Antibody variants against a PemK/MazF family toxin

The target is a type II toxin-antitoxin system PemK/MazF family toxin: MTYNNVFTHRKDRIYCQPHFFILNKGNNSGKPLKEPCPNCFVITVKTDEEAENLYWIALSLWKSKLWHQYLIGSVIPFIRLNDFKSTFRNKVISIYKEHNKHLENVEKLNKFEDLKSIYNKNIDAIERIKAAILQYYI

The starting antibody Fv has a heavy chain (HC) and a light chain (LC), each numbered sequentially: VH: QITLKESGPTLVKPTQTLTLTCTFSGFSLSTSGVQVSWIRQPPGKALEWLALIDSAGLTANNPSLKSRLTVTKDTSKNQVVLTMTNMDPVDTATYYCARSLLYKYSEYWGQGTLVTVSS VL: DIQMTQSPSSLSTSVGDRVTITCRASQGNNTAVAWYQQKPGKAPKLLIYEDSKLQSGVASRFSGSGSGTDFTFTISSLQPEDVATYFCQQRSVQTITFGQGTKLEIK

Every structure and binding outcome here is a computational prediction, not a measurement.

Does the design with HC L52F, HC A60E and LC S92N retain, exceed or fall short of the starting design's binding? It is predicted to fall short. The swaps add an aromatic ring and a negative charge to CDR-H2 and an amide to CDR-L3. Neither antibody can be placed reliably on the target, so contacts cannot explain the difference. The starting design remains the incumbent, the best so far.

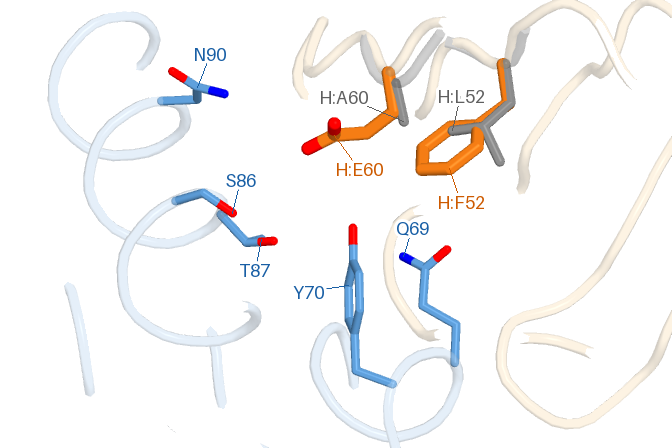
HC L52F and A60E are shown with target Q69, Y70, S86, T87 and N90, the old binder laid onto the new pose, with old side chains gray, new ones orange and target residues blue. Each close-up shows one of several predicted models, with close polar atoms joined by dashes; the discussion ignores those that don't recur across predictions.

Can you tell whether the design with HC Q35R, A56K and T59V binds less or more avidly than the incumbent? Far more avidly, by prediction, and it becomes the incumbent. The antibody now settles into a defined position. HC R35 hydrogen bonds to the backbone of target Y15, HC K56 forms a salt bridge with target E35, and HC V59 just grazes target I14. Long, positive side chains suit backbone carbonyls and acidic partners, so the first two swaps are the likelier contributors, though none is tested alone.

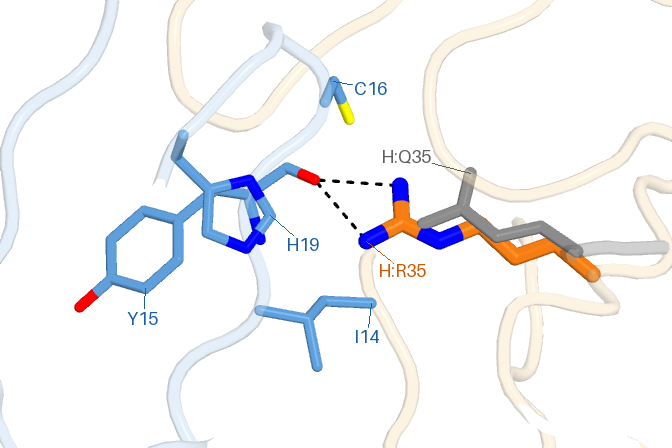
HC Q35R is shown with target I14, Y15, C16 and H19.

Would HC L58F, HC Y103W and LC R91T hurt how this binder sticks to the target? Yes, they are predicted to hurt badly. In the incumbent, HC L58 rests against target D12 and I14. HC Y103 lies against target Q17, P18, H19 and D48 and hydrogen bonds to the H19 backbone, while LC R91 meets target C16 and P18. The new design has no dependable placement. Larger rings may crowd the target loop and threonine may be too short to reach it, but these effects cannot be separated.

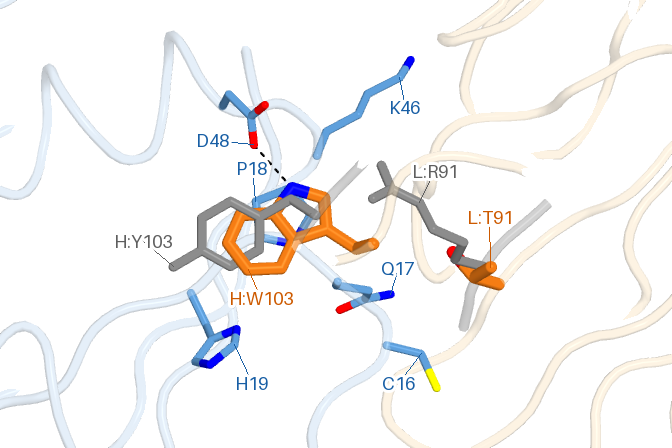
HC Y103W and LC R91T are shown with target C16, Q17, P18, H19, K46 and D48.

Is LC E50R a gain-of-affinity swap? No, predicted affinity drops sharply. LC E50 sits near the like charge of target D48, so reversing its charge looks attractive. However, it also lies against target T47 and hydrogen bonds to the D48 backbone, and with arginine no convincing complex forms. A side chain that fits here and accepts that bond may matter more than relieving the repulsion.

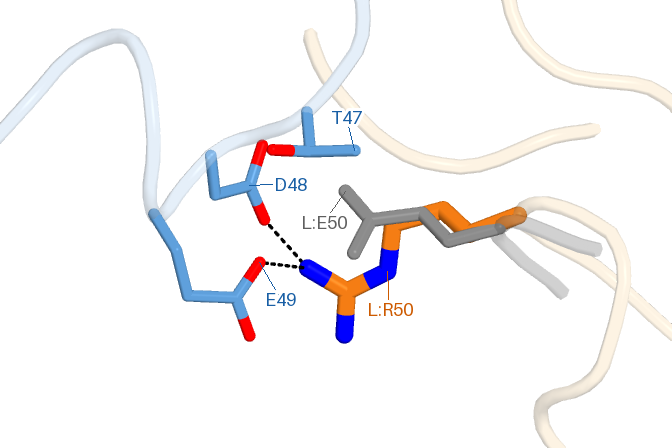
LC E50R is shown with target T47, D48 and E49.

Is the design with HC L58H, HC A60Y and LC Q94H affinity-enhancing, affinity-reducing or neutral? Strongly affinity-reducing, as modelled. In the incumbent, HC L58 and A60 both touch target I14, and LC Q94 leans on target R13. With rings at all three positions, the binding geometry becomes uncertain. Greater bulk or polarity may spoil the nonpolar fit around target I14, although no single swap can be blamed.

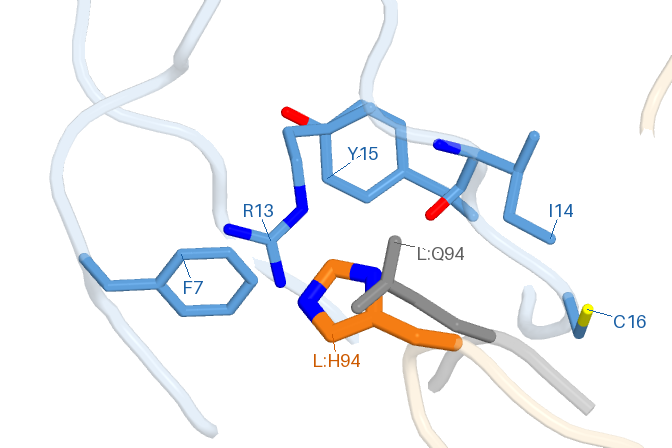
LC Q94H is shown with target F7, R13, I14, Y15 and C16.

Is the LC D51W design worse at binding than the incumbent? Yes, it is expected to be far worse. LC D51, in CDR-L2, forms a salt bridge with target K46. Tryptophan is bulky and uncharged, and the design finds no reliable seat on the target. This lone swap suggests that the charge pair is an important anchor.

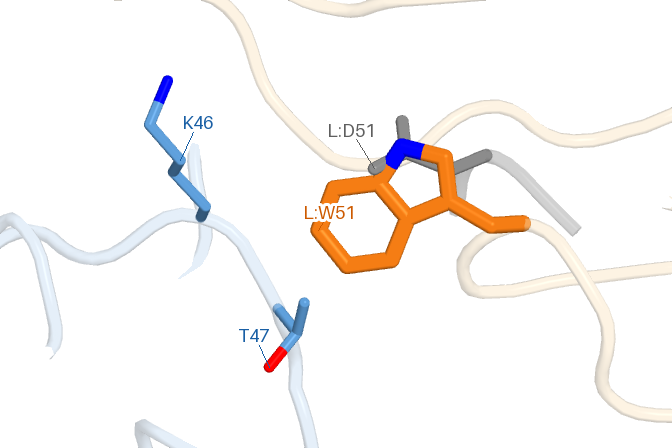
LC D51W is shown with target K46 and T47.

Does the LC A32Q design retain, exceed or fall short of the incumbent's binding? It falls far short in the prediction. LC A32, in CDR-L1, sets its methyl group against target K46, whereas glutamine leaves the complex poorly defined. There is probably little room here, and a longer side chain could push the target lysine away from LC D51.

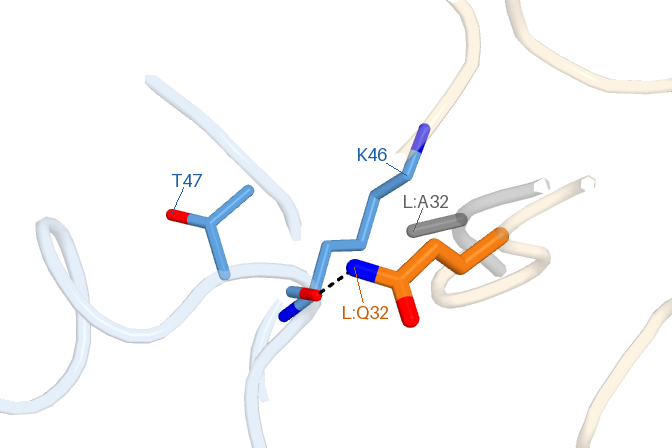
LC A32Q is shown with target K46 and T47.

Would you say the design with HC L58V, HC Y103Q and LC I96V binds less or more avidly than the incumbent? Less avidly, as computed. Both valines keep the old partners, HC V58 with target D12 and I14, and LC V96 with target C16. HC Q103 keeps only target P18, giving up the tyrosine's wider packing and its hydrogen bond. The backbone of LC R91 also loses its bond to target Q17. The contacts point toward the missing ring, though the swaps come together.

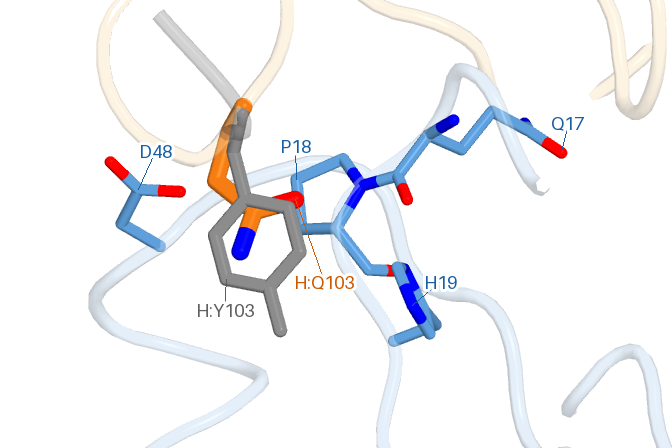
HC Y103Q is shown with target Q17, P18, H19 and D48.

Would LC N29Y, E50H and T95I hurt the binder's hold on the target? Yes, they are predicted to hurt. LC H50 still meets target T47 but lacks glutamate's hydrogen bond to the target D48 backbone. LC Y29 brushes target Y3 instead of Q17, and LC I95 stays at the fringe of target C16. LC Q94 gains a bond to the target I14 backbone, which apparently does not compensate.

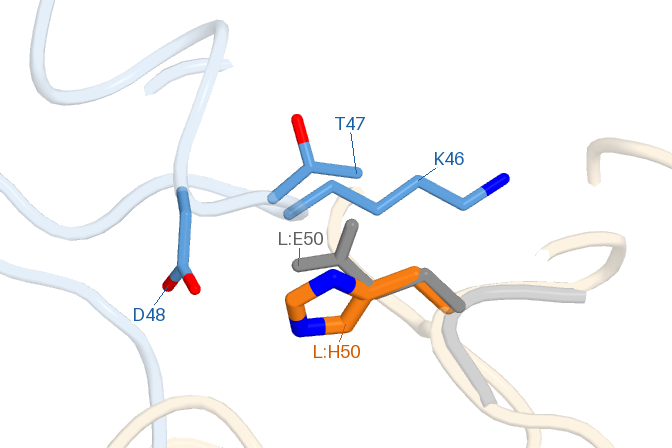
LC E50H is shown with target K46, T47 and D48.

Do HC A60W, HC Y103N and LC E50T bring a gain of affinity? No, modelled affinity falls steeply. No trustworthy arrangement emerges, so only the old contacts offer clues. Tryptophan replaces a small residue beside target I14, asparagine removes the ring lying along target Q17 to H19, and threonine may not reach the target D48 backbone. Any of these could contribute.

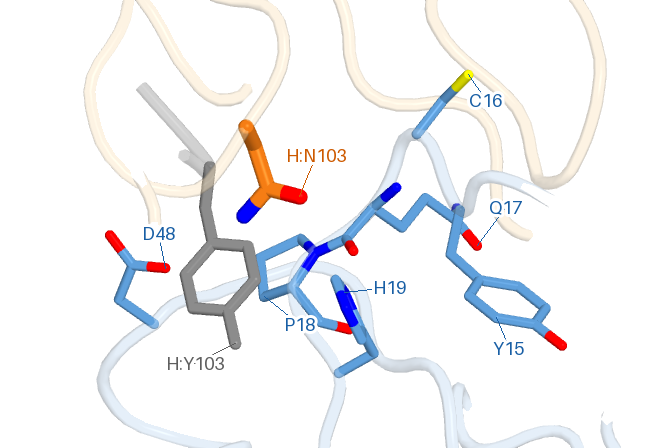
HC Y103N is shown with target Y15, C16, Q17, P18, H19 and D48.

How would you classify LC A32E, R91G and V93L together: affinity-enhancing, affinity-reducing or neutral? They are predicted to reduce affinity greatly. Glutamate might seem a good partner for target K46, but like glutamine it may be too large to replace LC A32. Glycine strips away the packing of LC R91. Leucine reshapes LC V93, which rests on target Y15 and pairs backbone to backbone with target C16. The new complex is too uncertain to distinguish these explanations.

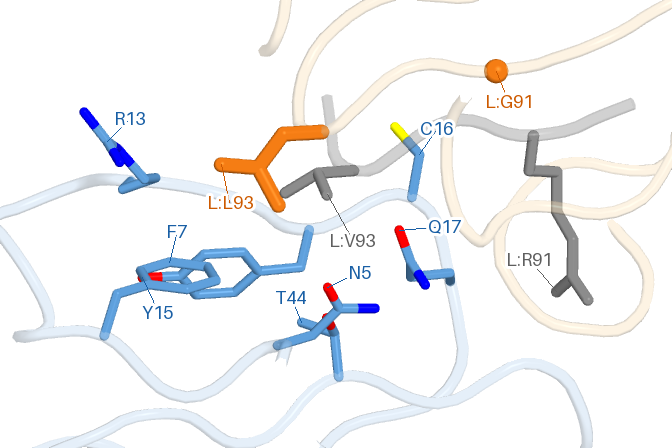
LC V93L and R91G are shown with target N5, F7, R13, Y15, C16, Q17 and T44.

Is the HC Y103L design a worse binder than the incumbent? Yes, it is computed to be worse. Leucine contacts target K34 and A51 rather than Q17, P18, H19 and D48, which suggests that the antibody sits differently. Hydrophobicity alone seems insufficient at this CDR-H3 position, where tyrosine offers both a flat ring and a hydroxyl.

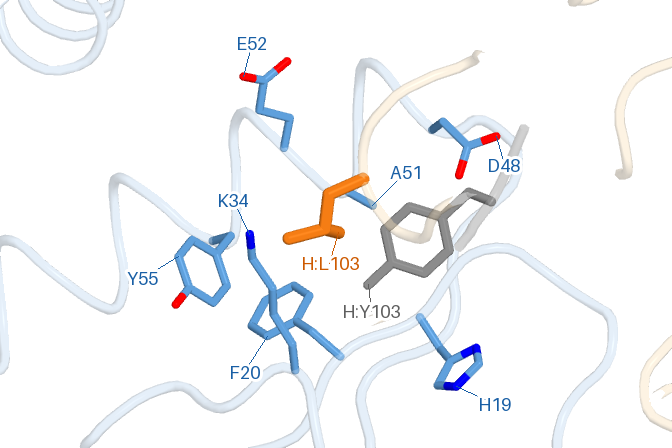
HC Y103L is shown with target H19, F20, K34, D48, A51, E52 and Y55, the old binder laid onto the new pose.

Does the LC T95F design retain, exceed or fall short of the incumbent's binding? It roughly retains it in the prediction, and the incumbent stays. Threonine and phenylalanine both only skim target C16. This CDR-L3 position appears to have room for a ring without gaining much from one.

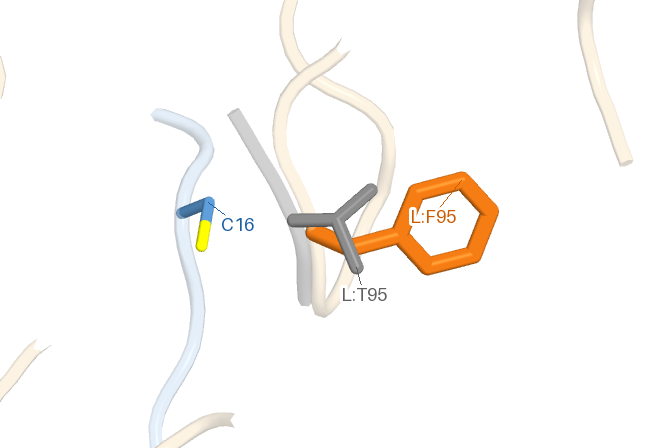
LC T95F is shown with target C16.

Can you tell whether the design with HC L52I, LC N29M and LC V93I binds less or more avidly than the incumbent? About equally avidly, as modelled, so the swaps are not kept. LC I93 preserves valine's contacts, reaches target F7 and bonds through its backbone to target Q17. Meanwhile HC I52 loosens against target I14, HC L58 loses its packing there, LC M29 has no lasting contact, and LC R91 loses its bond to target Q17. Gains and losses plausibly cancel.

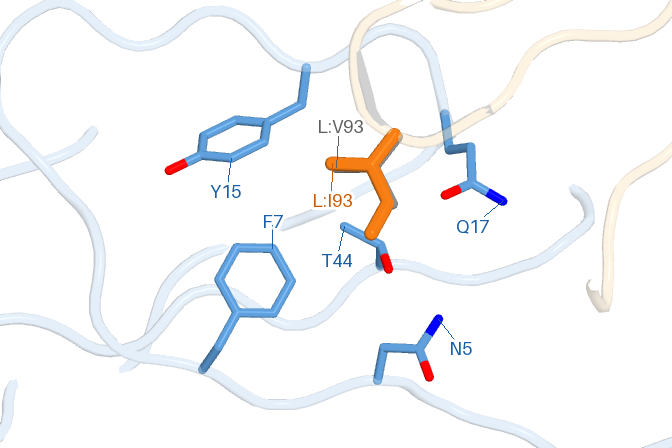
LC V93I is shown with target N5, F7, Y15, Q17 and T44.

Would LC R91H hurt how the binder sticks? Yes, it is expected to hurt. Histidine keeps the backbone bond to target Q17, lies against target C16 and Q17, and adds a hydrogen bond to the C16 backbone. Yet it gives up arginine's contact with target P18, and LC I96 comes away from target C16. Arginine's reach may be worth more than the extra bond.

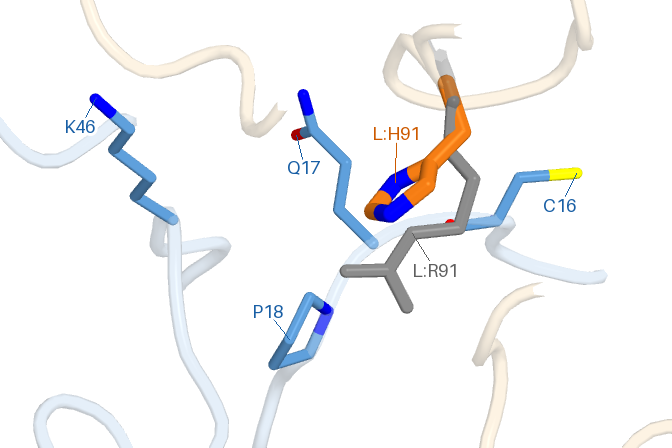
LC R91H is shown with target C16, Q17, P18 and K46.

Are HC V59T, HC L102Q and LC T95Y a gain-of-affinity combination? Yes, predicted affinity improves, and this design becomes the incumbent. Contacts at the swapped positions do not explain why. HC T59, the starting residue restored, still only grazes target I14, HC Q102 has no consistent partner, and LC Y95 skims target C16. Elsewhere, LC N30 gains a hydrogen bond to the target T44 backbone and packing against target V45, so the benefit may come from a small shift in seating.

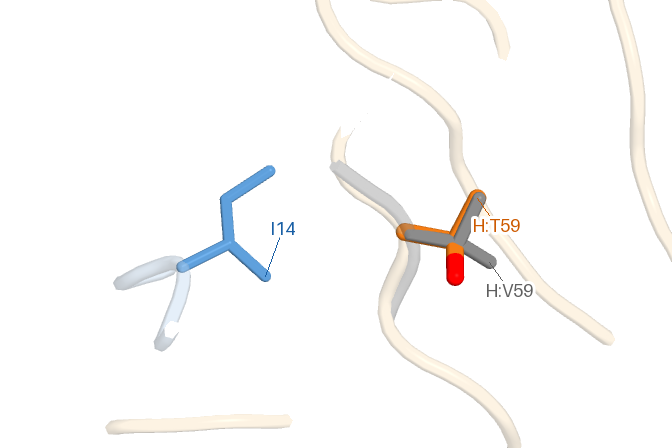
HC V59T is shown with target I14.

Is HC K104S affinity-enhancing, affinity-reducing or neutral? Affinity-enhancing, by prediction, and the swap is kept. Lysine makes only glancing contact with target D48, whereas serine tucks against target C16 and hydrogen bonds to its backbone. HC Q102 now touches and hydrogen bonds to target D48, and LC R91 adds packing against target Q17. The smaller side chain probably lets CDR-H3 fit more closely.

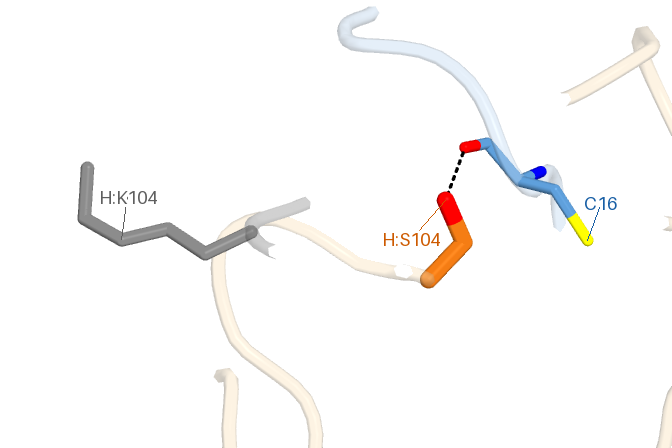
HC K104S is shown with target C16, the old binder laid onto the new pose.

The best design overall carries HC Q35R, A56K, L102Q and K104S with LC T95Y. It is predicted to bind far better than the start, with moderate confidence in its interface. Its sequence is: VH: QITLKESGPTLVKPTQTLTLTCTFSGFSLSTSGVRVSWIRQPPGKALEWLALIDSKGLTANNPSLKSRLTVTKDTSKNQVVLTMTNMDPVDTATYYCARSLQYSYSEYWGQGTLVTVSS VL: DIQMTQSPSSLSTSVGDRVTITCRASQGNNTAVAWYQQKPGKAPKLLIYEDSKLQSGVASRFSGSGSGTDFTFTISSLQPEDVATYFCQQRSVQYITFGQGTKLEIK

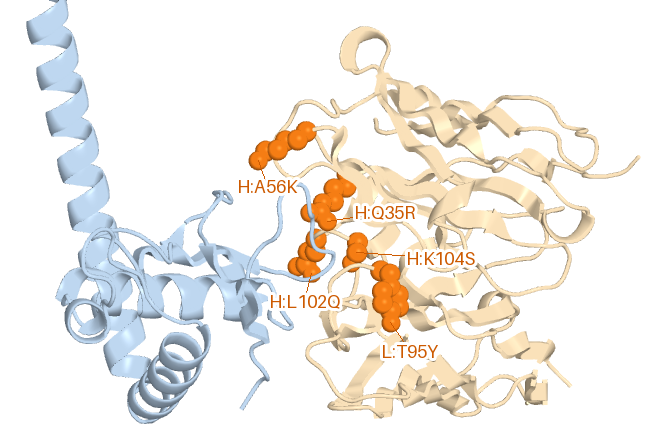
The whole final complex is shown with the target pale blue, the binder pale orange and the side chains that differ from the start as orange spheres.

The predictions favor a binder that grips the target from D12 to H19 through backbone hydrogen bonds and close packing. HC R35 and the small, polar HC S104 supply bonds, as do the backbones of LC R91 and V93. The ring of HC Y103 and the long side chain of LC R91 cover target Q17 and P18. Nonpolar HC L58 and A60 flank target I14, LC V93 meets target F7 and Y15, and LC Q94 meets target R13.

Around target T44 to D48, the predictions favor a small residue at LC 32, acids at LC 50 and 51, and hydrogen-bonding amides at LC 30 and HC 102. A positive charge at HC 56 complements target E35, while LC 95 tolerates aromatic rings. The clearest things to avoid, judging from single swaps, are enlarging LC A32, reversing the charge of LC E50, trading the LC D51 salt bridge for bulk, shortening LC R91 and removing the ring of HC Y103.